# Design review: a nanobody against a Streptomyces phosphopantetheine-containing protein

## The starting design and its target

The starting design was a 121-residue nanobody (VHH) that had no reliable modelled position on its target, a phosphopantetheine-containing protein from Streptomyces. All structures here were computed, and every statement about binding is a prediction from a modelled interface rather than a measurement.

Target sequence, possibly a single domain of the protein: MPAAEASTIEQVAAIYRRVLDTDAVQAESDFFDLGGDSLLATRVISAIARDLGPELTITDFLKSPTPRSVAELIASLTA

Starting nanobody: EVQLVESGGGLVQPGGSLRLSCAASGSVINVEFQAWYRQAPGKGRELVAGIDSGGEITYADSVKGRFTISRDNAKNTLYLQMNSLRPEDTAVYYCAFALWYPLEGEYLLYWGQGTLVTVSS

Backbone model:
Amino acid sequence: MPAAEASTIEQVAAIYRRVLDTDAVQAESDFFDLGGDSLLATRVISAIARDLGPELTITDFLKSPTPRSVAELIASLTA
Amino acid sequence: EVQLVESGGGLVQPGGSLRLSCAASGSVINVEFQAWYRQAPGKGRELVAGIDSGGEITYADSVKGRFTISRDNAKNTLYLQMNSLRPEDTAVYYCAFALWYPLEGEYLLYWGQGTLVTVSS
């Protein structure tokens, strides 16, 4: 996986904070530990497409549930 | 409408093996993703292994070469063979199925209640 940019990690973390309504999000925070579910995962995917561009599948997201791992996936799709 | 039940957890010495099973009941159709996650005390939940509808398998780096995910679609059962177990594998292991519901246009993620694996002398 290409290395994720810090700005992309922070953008994904900000999406998590907004969708999950919590400030307790770090690069390694697990979406499901923060109270995420399938509906909220869909909202995160939509926000990523709107704010950052890439369209992730639900299975891609489920395999990459932290802001860092999502940012790494995004980097691989935009490189 | 789907219930997942994990089994096979227990206490095992380092270097030992366990086989986890996750039996699904109910209306198990349109399965898009089946996976094992684990959560150690005080840590976040992490993906251990997953298999998608096309048969593509993913493993966490920490378990590659030691763990094997498999499934029996006729029994709606997901397995995790865990070999060369280490103390750091100690966790509650959860199975998860993501099902696609075309009429609702959404995925639903089902979780089991978890099975405890303890690796200690």

Residues are numbered sequentially along each chain, not by an antibody scheme. All mutations were in the binder, and each variant was compared with its parent, the best design up to that point.

## The CDR3 loop

The first variant combined Y107R, L108G and L109F in CDR3, where the original residues had no dependable contacts to assign. In this variant, the predicted interaction with the target was weakened. It too lacked a settled position, so the model offered no structural explanation.

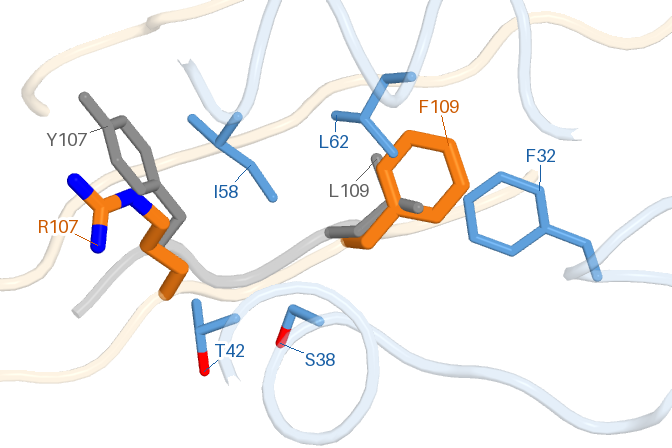
Y107R and L109F are shown with target F32, S38, T42, I58 and L62, with old side chains in gray, new ones in orange and target residues in blue. The close-ups each come from a single predicted structure, whose polar contacts are dashed; the text follows the consensus of the predictions, so the two can differ.

L109Y alone put a hydroxyl-bearing ring in place of that same leucine. Once it was in the sequence, predicted affinity was lower. The binder still could not be placed reliably, leaving the cause open.

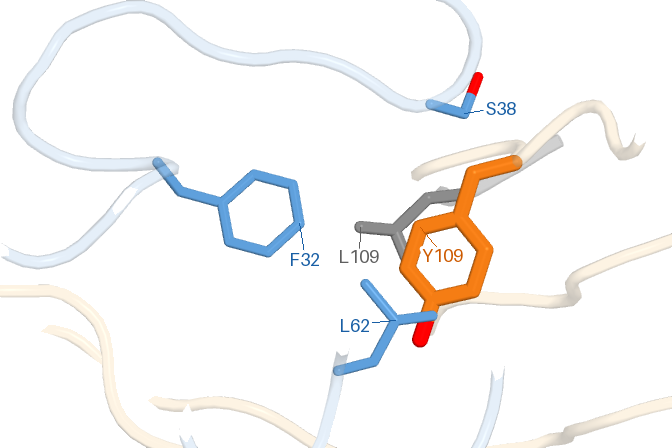
L109Y is shown with target F32, S38 and L62.

A98L, Y107F and L109F changed three CDR3 residues, none with a known partner on the target. Bearing these substitutions, the binder was predicted to bind more strongly, and it became the parent. A defined pose emerged: binder L98 lay against target I58 and L62, and binder F109 against target F32 and L62. Binder F107 rested on target I58 and made a backbone hydrogen bond to target S38. The greasier loop probably suited this nonpolar patch, though no single mutation could be credited.

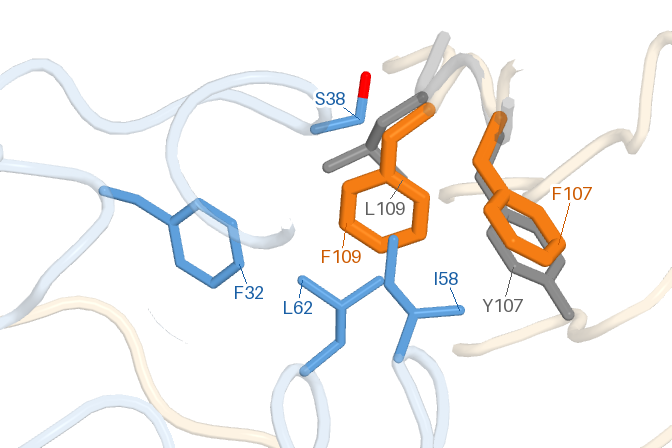
Y107F and L109F are shown with target F32, S38, I58 and L62.

## CDR1, CDR2 and the CDR3 contacts

F33S and T58L replaced a CDR1 ring that lay against target T59 and K63, and a CDR2 threonine that hydrogen-bonded to that lysine. The binder with both was predicted to underperform the parent by a wide margin. Its pose became uncertain, plausibly because leucine cannot accept the hydrogen bond and serine offers little packing surface.

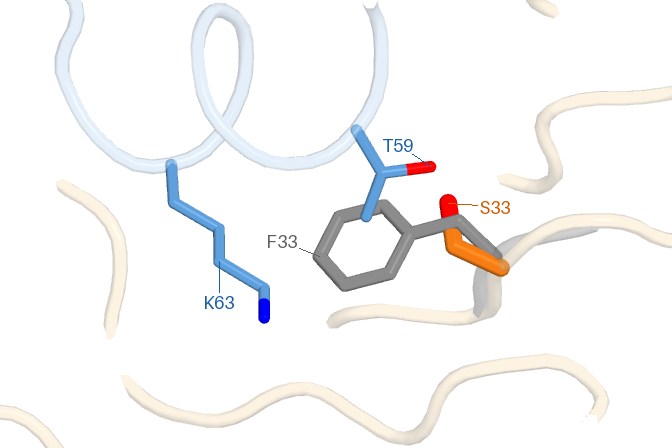
F33S, overlaid on the parent's pose, is shown with target T59 and K63.

E32Q and F33I were both in CDR1, where binder E32 only grazed target T59 and binder F33 covered target T59 and K63. Introducing them lowered predicted affinity sharply, and no dependable pose remained. Exchanging a flat ring for a branched side chain may have spoiled the fit, but the lost charge could also have mattered.

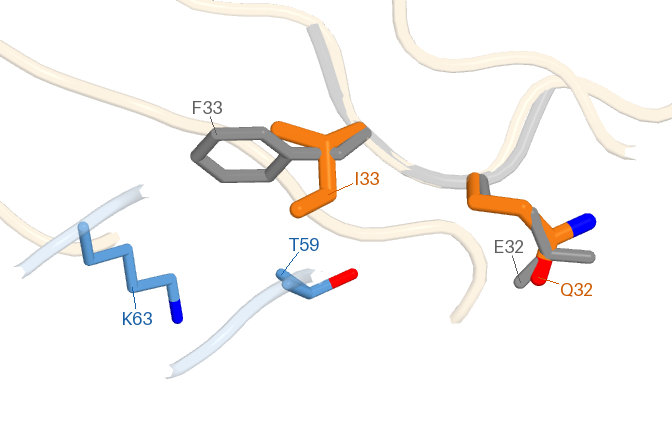
E32Q and F33I, overlaid on the parent's pose, are shown with target T59 and K63.

L98T put a smaller, more polar residue where leucine had touched target I58 and L62. For this variant, expected binding was about on par with the parent's, and the parent was kept. The threonine held on to target L62 but not I58, while binder F109 gained contacts with target D37, S38 and A41. The interface appeared to have shifted slightly at little net cost.

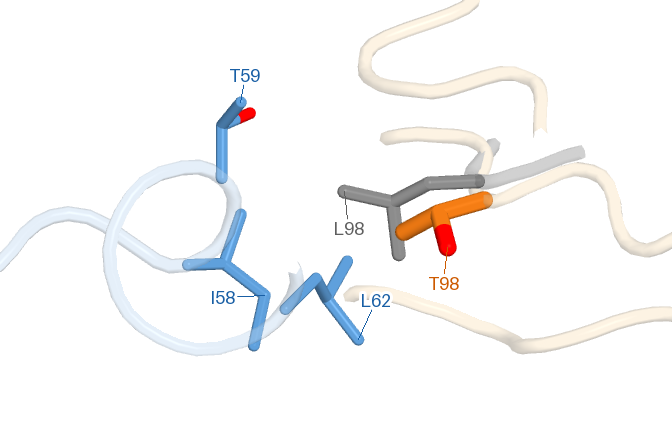
L98T is shown with target I58, T59 and L62.

F107S and F109Y altered the CDR3 phenylalanines, the first in contact with target S38 and I58, the second with target F32 and L62. In this variant, the predicted interaction was greatly weakened. The model no longer placed the binder reliably. Both mutations brought hydroxyls to a largely nonpolar surface, and either could have been responsible.

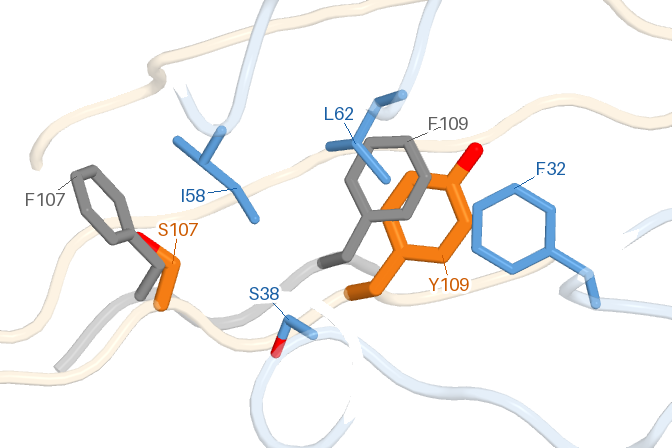
F107S and F109Y are shown with target F32, S38, I58 and L62.

F33A cut the ring lying on target T59 and K63 back to a methyl group. With alanine in the sequence, predicted affinity was lower. It merely brushed target T59 and L62. Binder A35 reached target L62, and binder Y37 and L47 reached target P65, but binder Q39 lost its hydrogen bond to target D33 and binder L98 left target L62. The binder seemed to have resettled around the gap without making up for the ring.

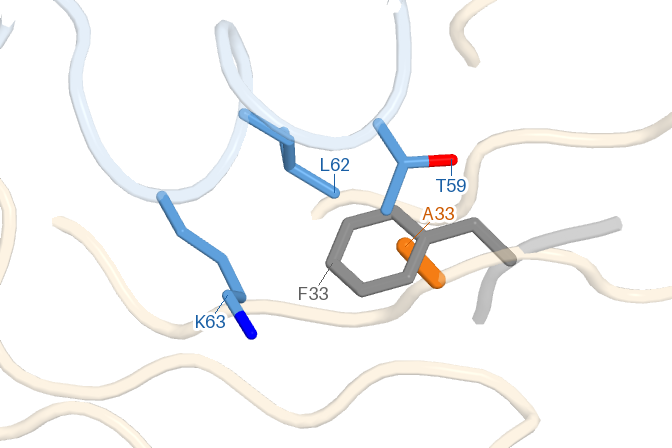
F33A is shown with target T59, L62 and K63.

## Around target F32, T59 and L62

E32Y and F109V replaced a glutamate at the fringe of target T59 and the ring packed against target F32 and L62. Bearing both, the binder was predicted to bind far less strongly. It had no trustworthy pose. Valine may have been too short to reach its partners, although the bulky new tyrosine was not ruled out.

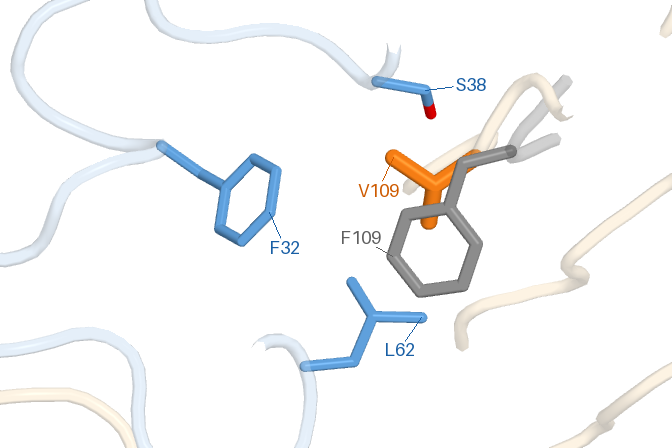
F109V is shown with target F32, S38 and L62.

F109Y alone added just a hydroxyl to the ring that met target F32 and L62. The binder with this mutation was predicted to fall far short of the parent, and its pose was lost. The hydroxyl probably either crowded the site or was buried without a hydrogen-bond partner. This change could have been enough to account for the earlier F107S and F109Y result.

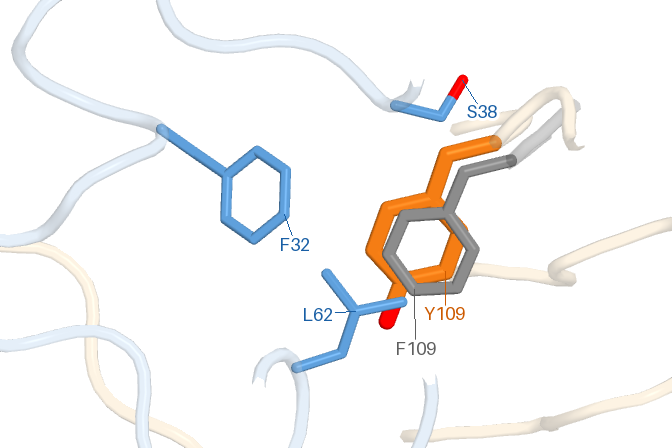
F109Y is shown with target F32, S38 and L62.

L108Y and F109M changed a leucine that skimmed target S38 and, again, the ring on target F32 and L62. Introducing them kept predicted affinity roughly level, and the parent stayed. The tyrosine was just as peripheral as the leucine, while methionine retained both of the ring's partners. Position 109 apparently could do without aromaticity, given a nonpolar side chain that fitted.

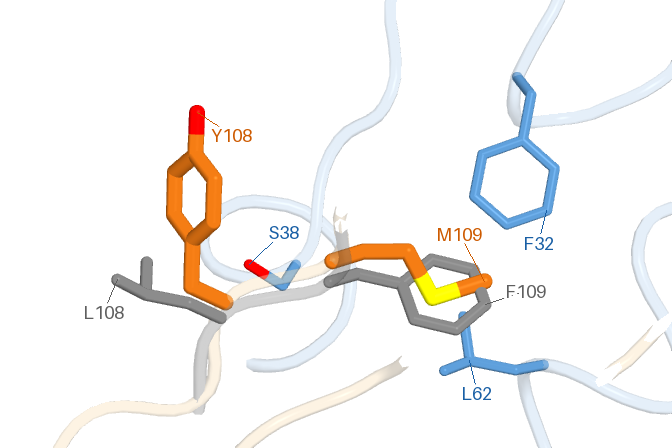
L108Y and F109M are shown with target F32, S38 and L62.

L98R placed arginine where leucine had packed on target I58 and L62. For this variant, expected binding was much weaker than the parent's, with no well-defined pose. A long, charged side chain was probably hard to accommodate against those aliphatic residues, where small, neutral threonine had been tolerated.

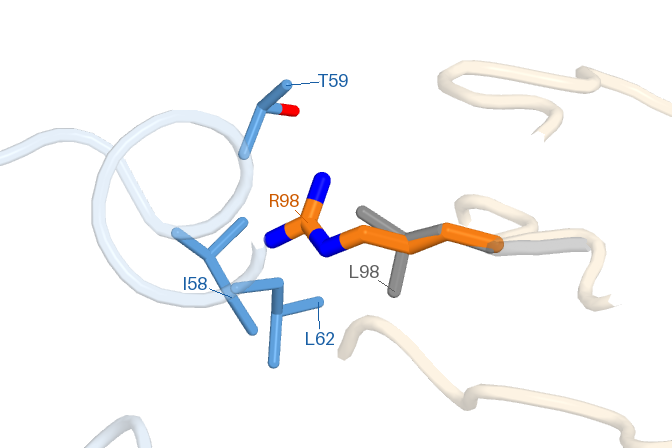
L98R, overlaid on the parent's pose, is shown with target I58, T59 and L62.

L98I and L108W swapped the leucine on target I58 and L62 for its isomer and enlarged the one at the edge of target S38. In this variant, the predicted interaction was weakened. The placement became uncertain, so the contacts could not show which mutation was responsible.

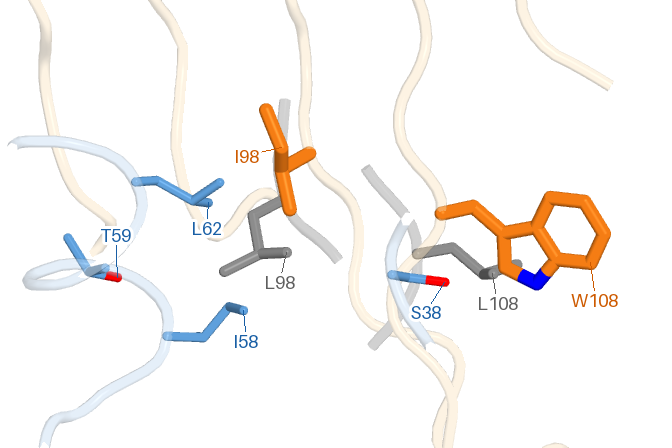
L98I and L108W are shown with target S38, I58, T59 and L62.

F33S was then made by itself, removing the ring from target T59 and K63. Once serine was in the sequence, predicted affinity was much lower, and the binder lost its defined position. The earlier pairing with T58L thus had not needed the leucine to fare badly. Since alanine had cost less, serine's polarity probably added to the loss of packing.

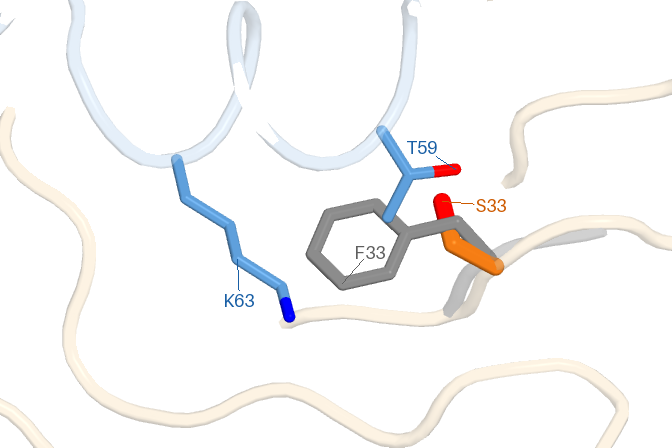
F33S, overlaid on the parent's pose, is shown with target T59 and K63.

L98I alone moved the branch point of the side chain touching target I58 and L62. Bearing this substitution, the binder was predicted to bind less strongly. Isoleucine kept only target L62, and binder F109 picked up target D37, S38 and A41. L98T had produced the same pattern with little penalty, so these contacts did not explain the difference.

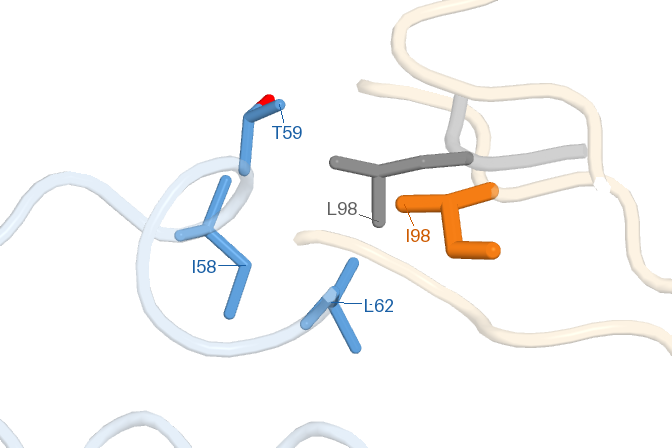
L98I is shown with target I58, T59 and L62.

## The target K63 side and binder position 109

F33L, T58G and F109I replaced the ring on target T59 and K63, the hydrogen-bond partner of target K63, and the ring on target F32 and L62. The binder with all three was predicted to underperform the parent. No reliable pose was found. Glycine could not supply the side-chain hydrogen bond, and the aliphatic replacements may have fitted less well, but their effects could not be separated.

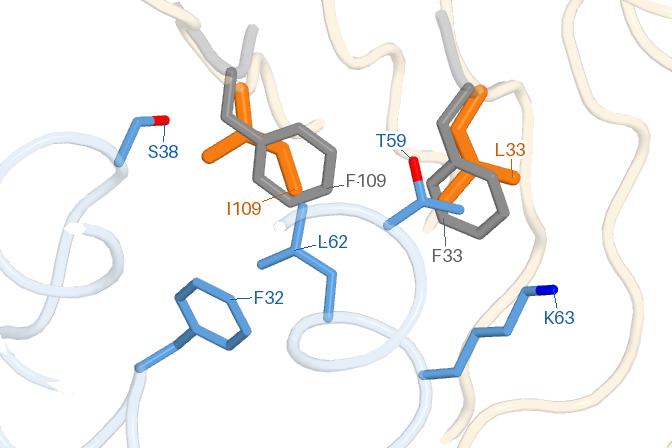
F33L and F109I are shown with target F32, S38, T59, L62 and K63.

T58D put a carboxylate in place of the CDR2 threonine that hydrogen-bonded to target K63. Introducing it raised predicted affinity, and this variant became the parent. The aspartate formed a salt bridge with the lysine. As the only mutation, it earned the credit, most likely by adding charge attraction to an existing polar contact.

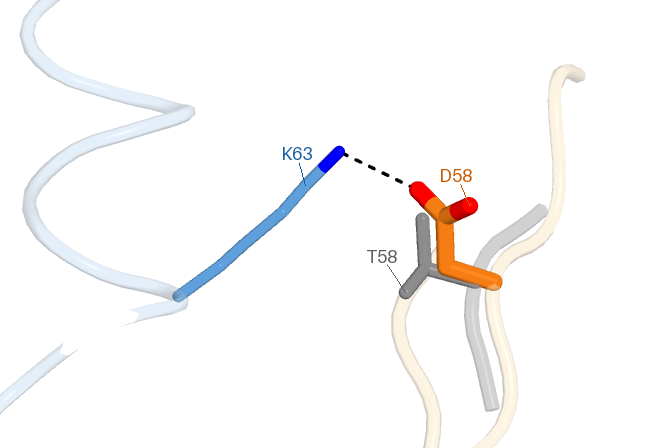
T58D is shown with target K63.

D58S, L98T and F109K changed that salt-bridging aspartate, the leucine on target I58 and L62, and the ring on target F32 and L62. For this variant, expected binding was far weaker than the parent's, and the pose was unresolved. L98T had been tolerated before, so the likelier causes were the missing salt bridge and a charged lysine facing the nonpolar patch.

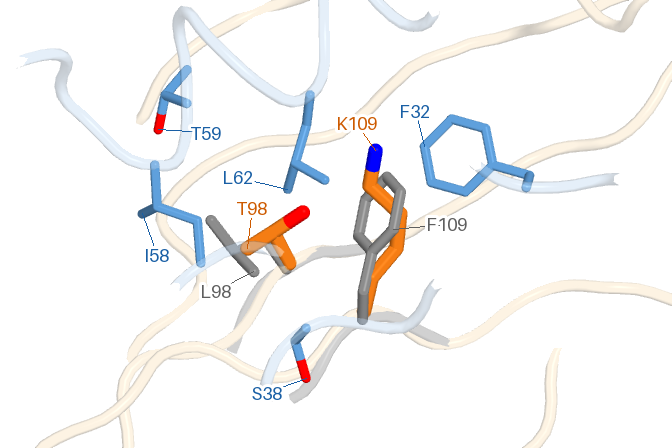
L98T and F109K, overlaid on the parent's pose, are shown with target F32, S38, I58, T59 and L62.

D52E and F109L lengthened a CDR2 aspartate that had no consistent target contact and replaced the ring on target F32 and L62. In this variant, the predicted interaction was strengthened, and both mutations were kept. Binder E52 packed against target T59 and K63 and formed a salt bridge with the lysine, despite lying near the like-charged target D60. Binder L109 retained the ring's partners, and binder Y37 gained contact with target F32. Glutamate's extra reach and tighter framework packing were both plausible causes, but neither mutation was tested alone.

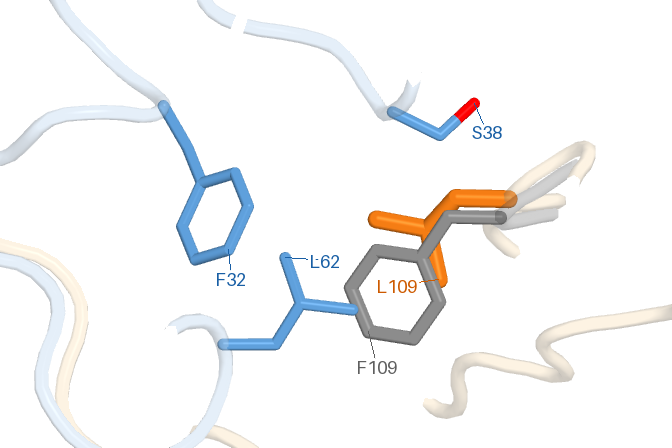
F109L is shown with target F32, S38 and L62.

## The whole interface

That last variant was the best design overall. It was predicted to bind far better than the start, though its modelled interface was only moderately certain. It carried D52E, T58D, A98L and Y107F, with position 109 back at its original leucine.

Final nanobody: EVQLVESGGGLVQPGGSLRLSCAASGSVINVEFQAWYRQAPGKGRELVAGIESGGEIDYADSVKGRFTISRDNAKNTLYLQMNSLRPEDTAVYYCAFLLWYPLEGEFLLYWGQGTLVTVSS

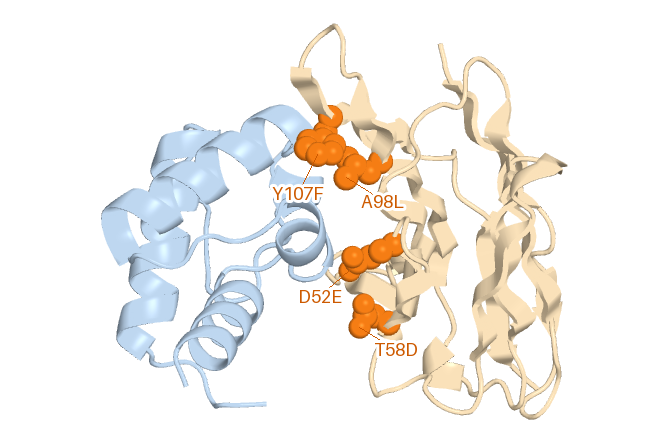
The final complex is shown with the target in pale blue, the binder in pale orange and the side chains that differ from the start as orange spheres.

The predictions favored nonpolar cover for target F32, I58 and L62, supplied by binder L98, F107 and L109, with the backbone at 107 also bonding to target S38. Position 109 took phenylalanine and, alongside other mutations, leucine or methionine. Position 98 took leucine or threonine. The framework contributed too, although it was never varied: binder Y37 and W111 packed on target F32, Y37 hydrogen-bonded to the backbone of target L62, and binder Q39 hydrogen-bonded to target D33.

At target K63, the predictions favored both packing and opposite charge. Binder F33 and L47 lay against the lysine, while binder D58 and E52 formed salt bridges with it, the clearest evidence being for D58. They disfavored shrinking binder F33 to alanine or serine, placing arginine or isoleucine at 98, and placing tyrosine at 109. Valine, isoleucine and lysine at 109 also fared poorly, but only in combinations that left their own part uncertain.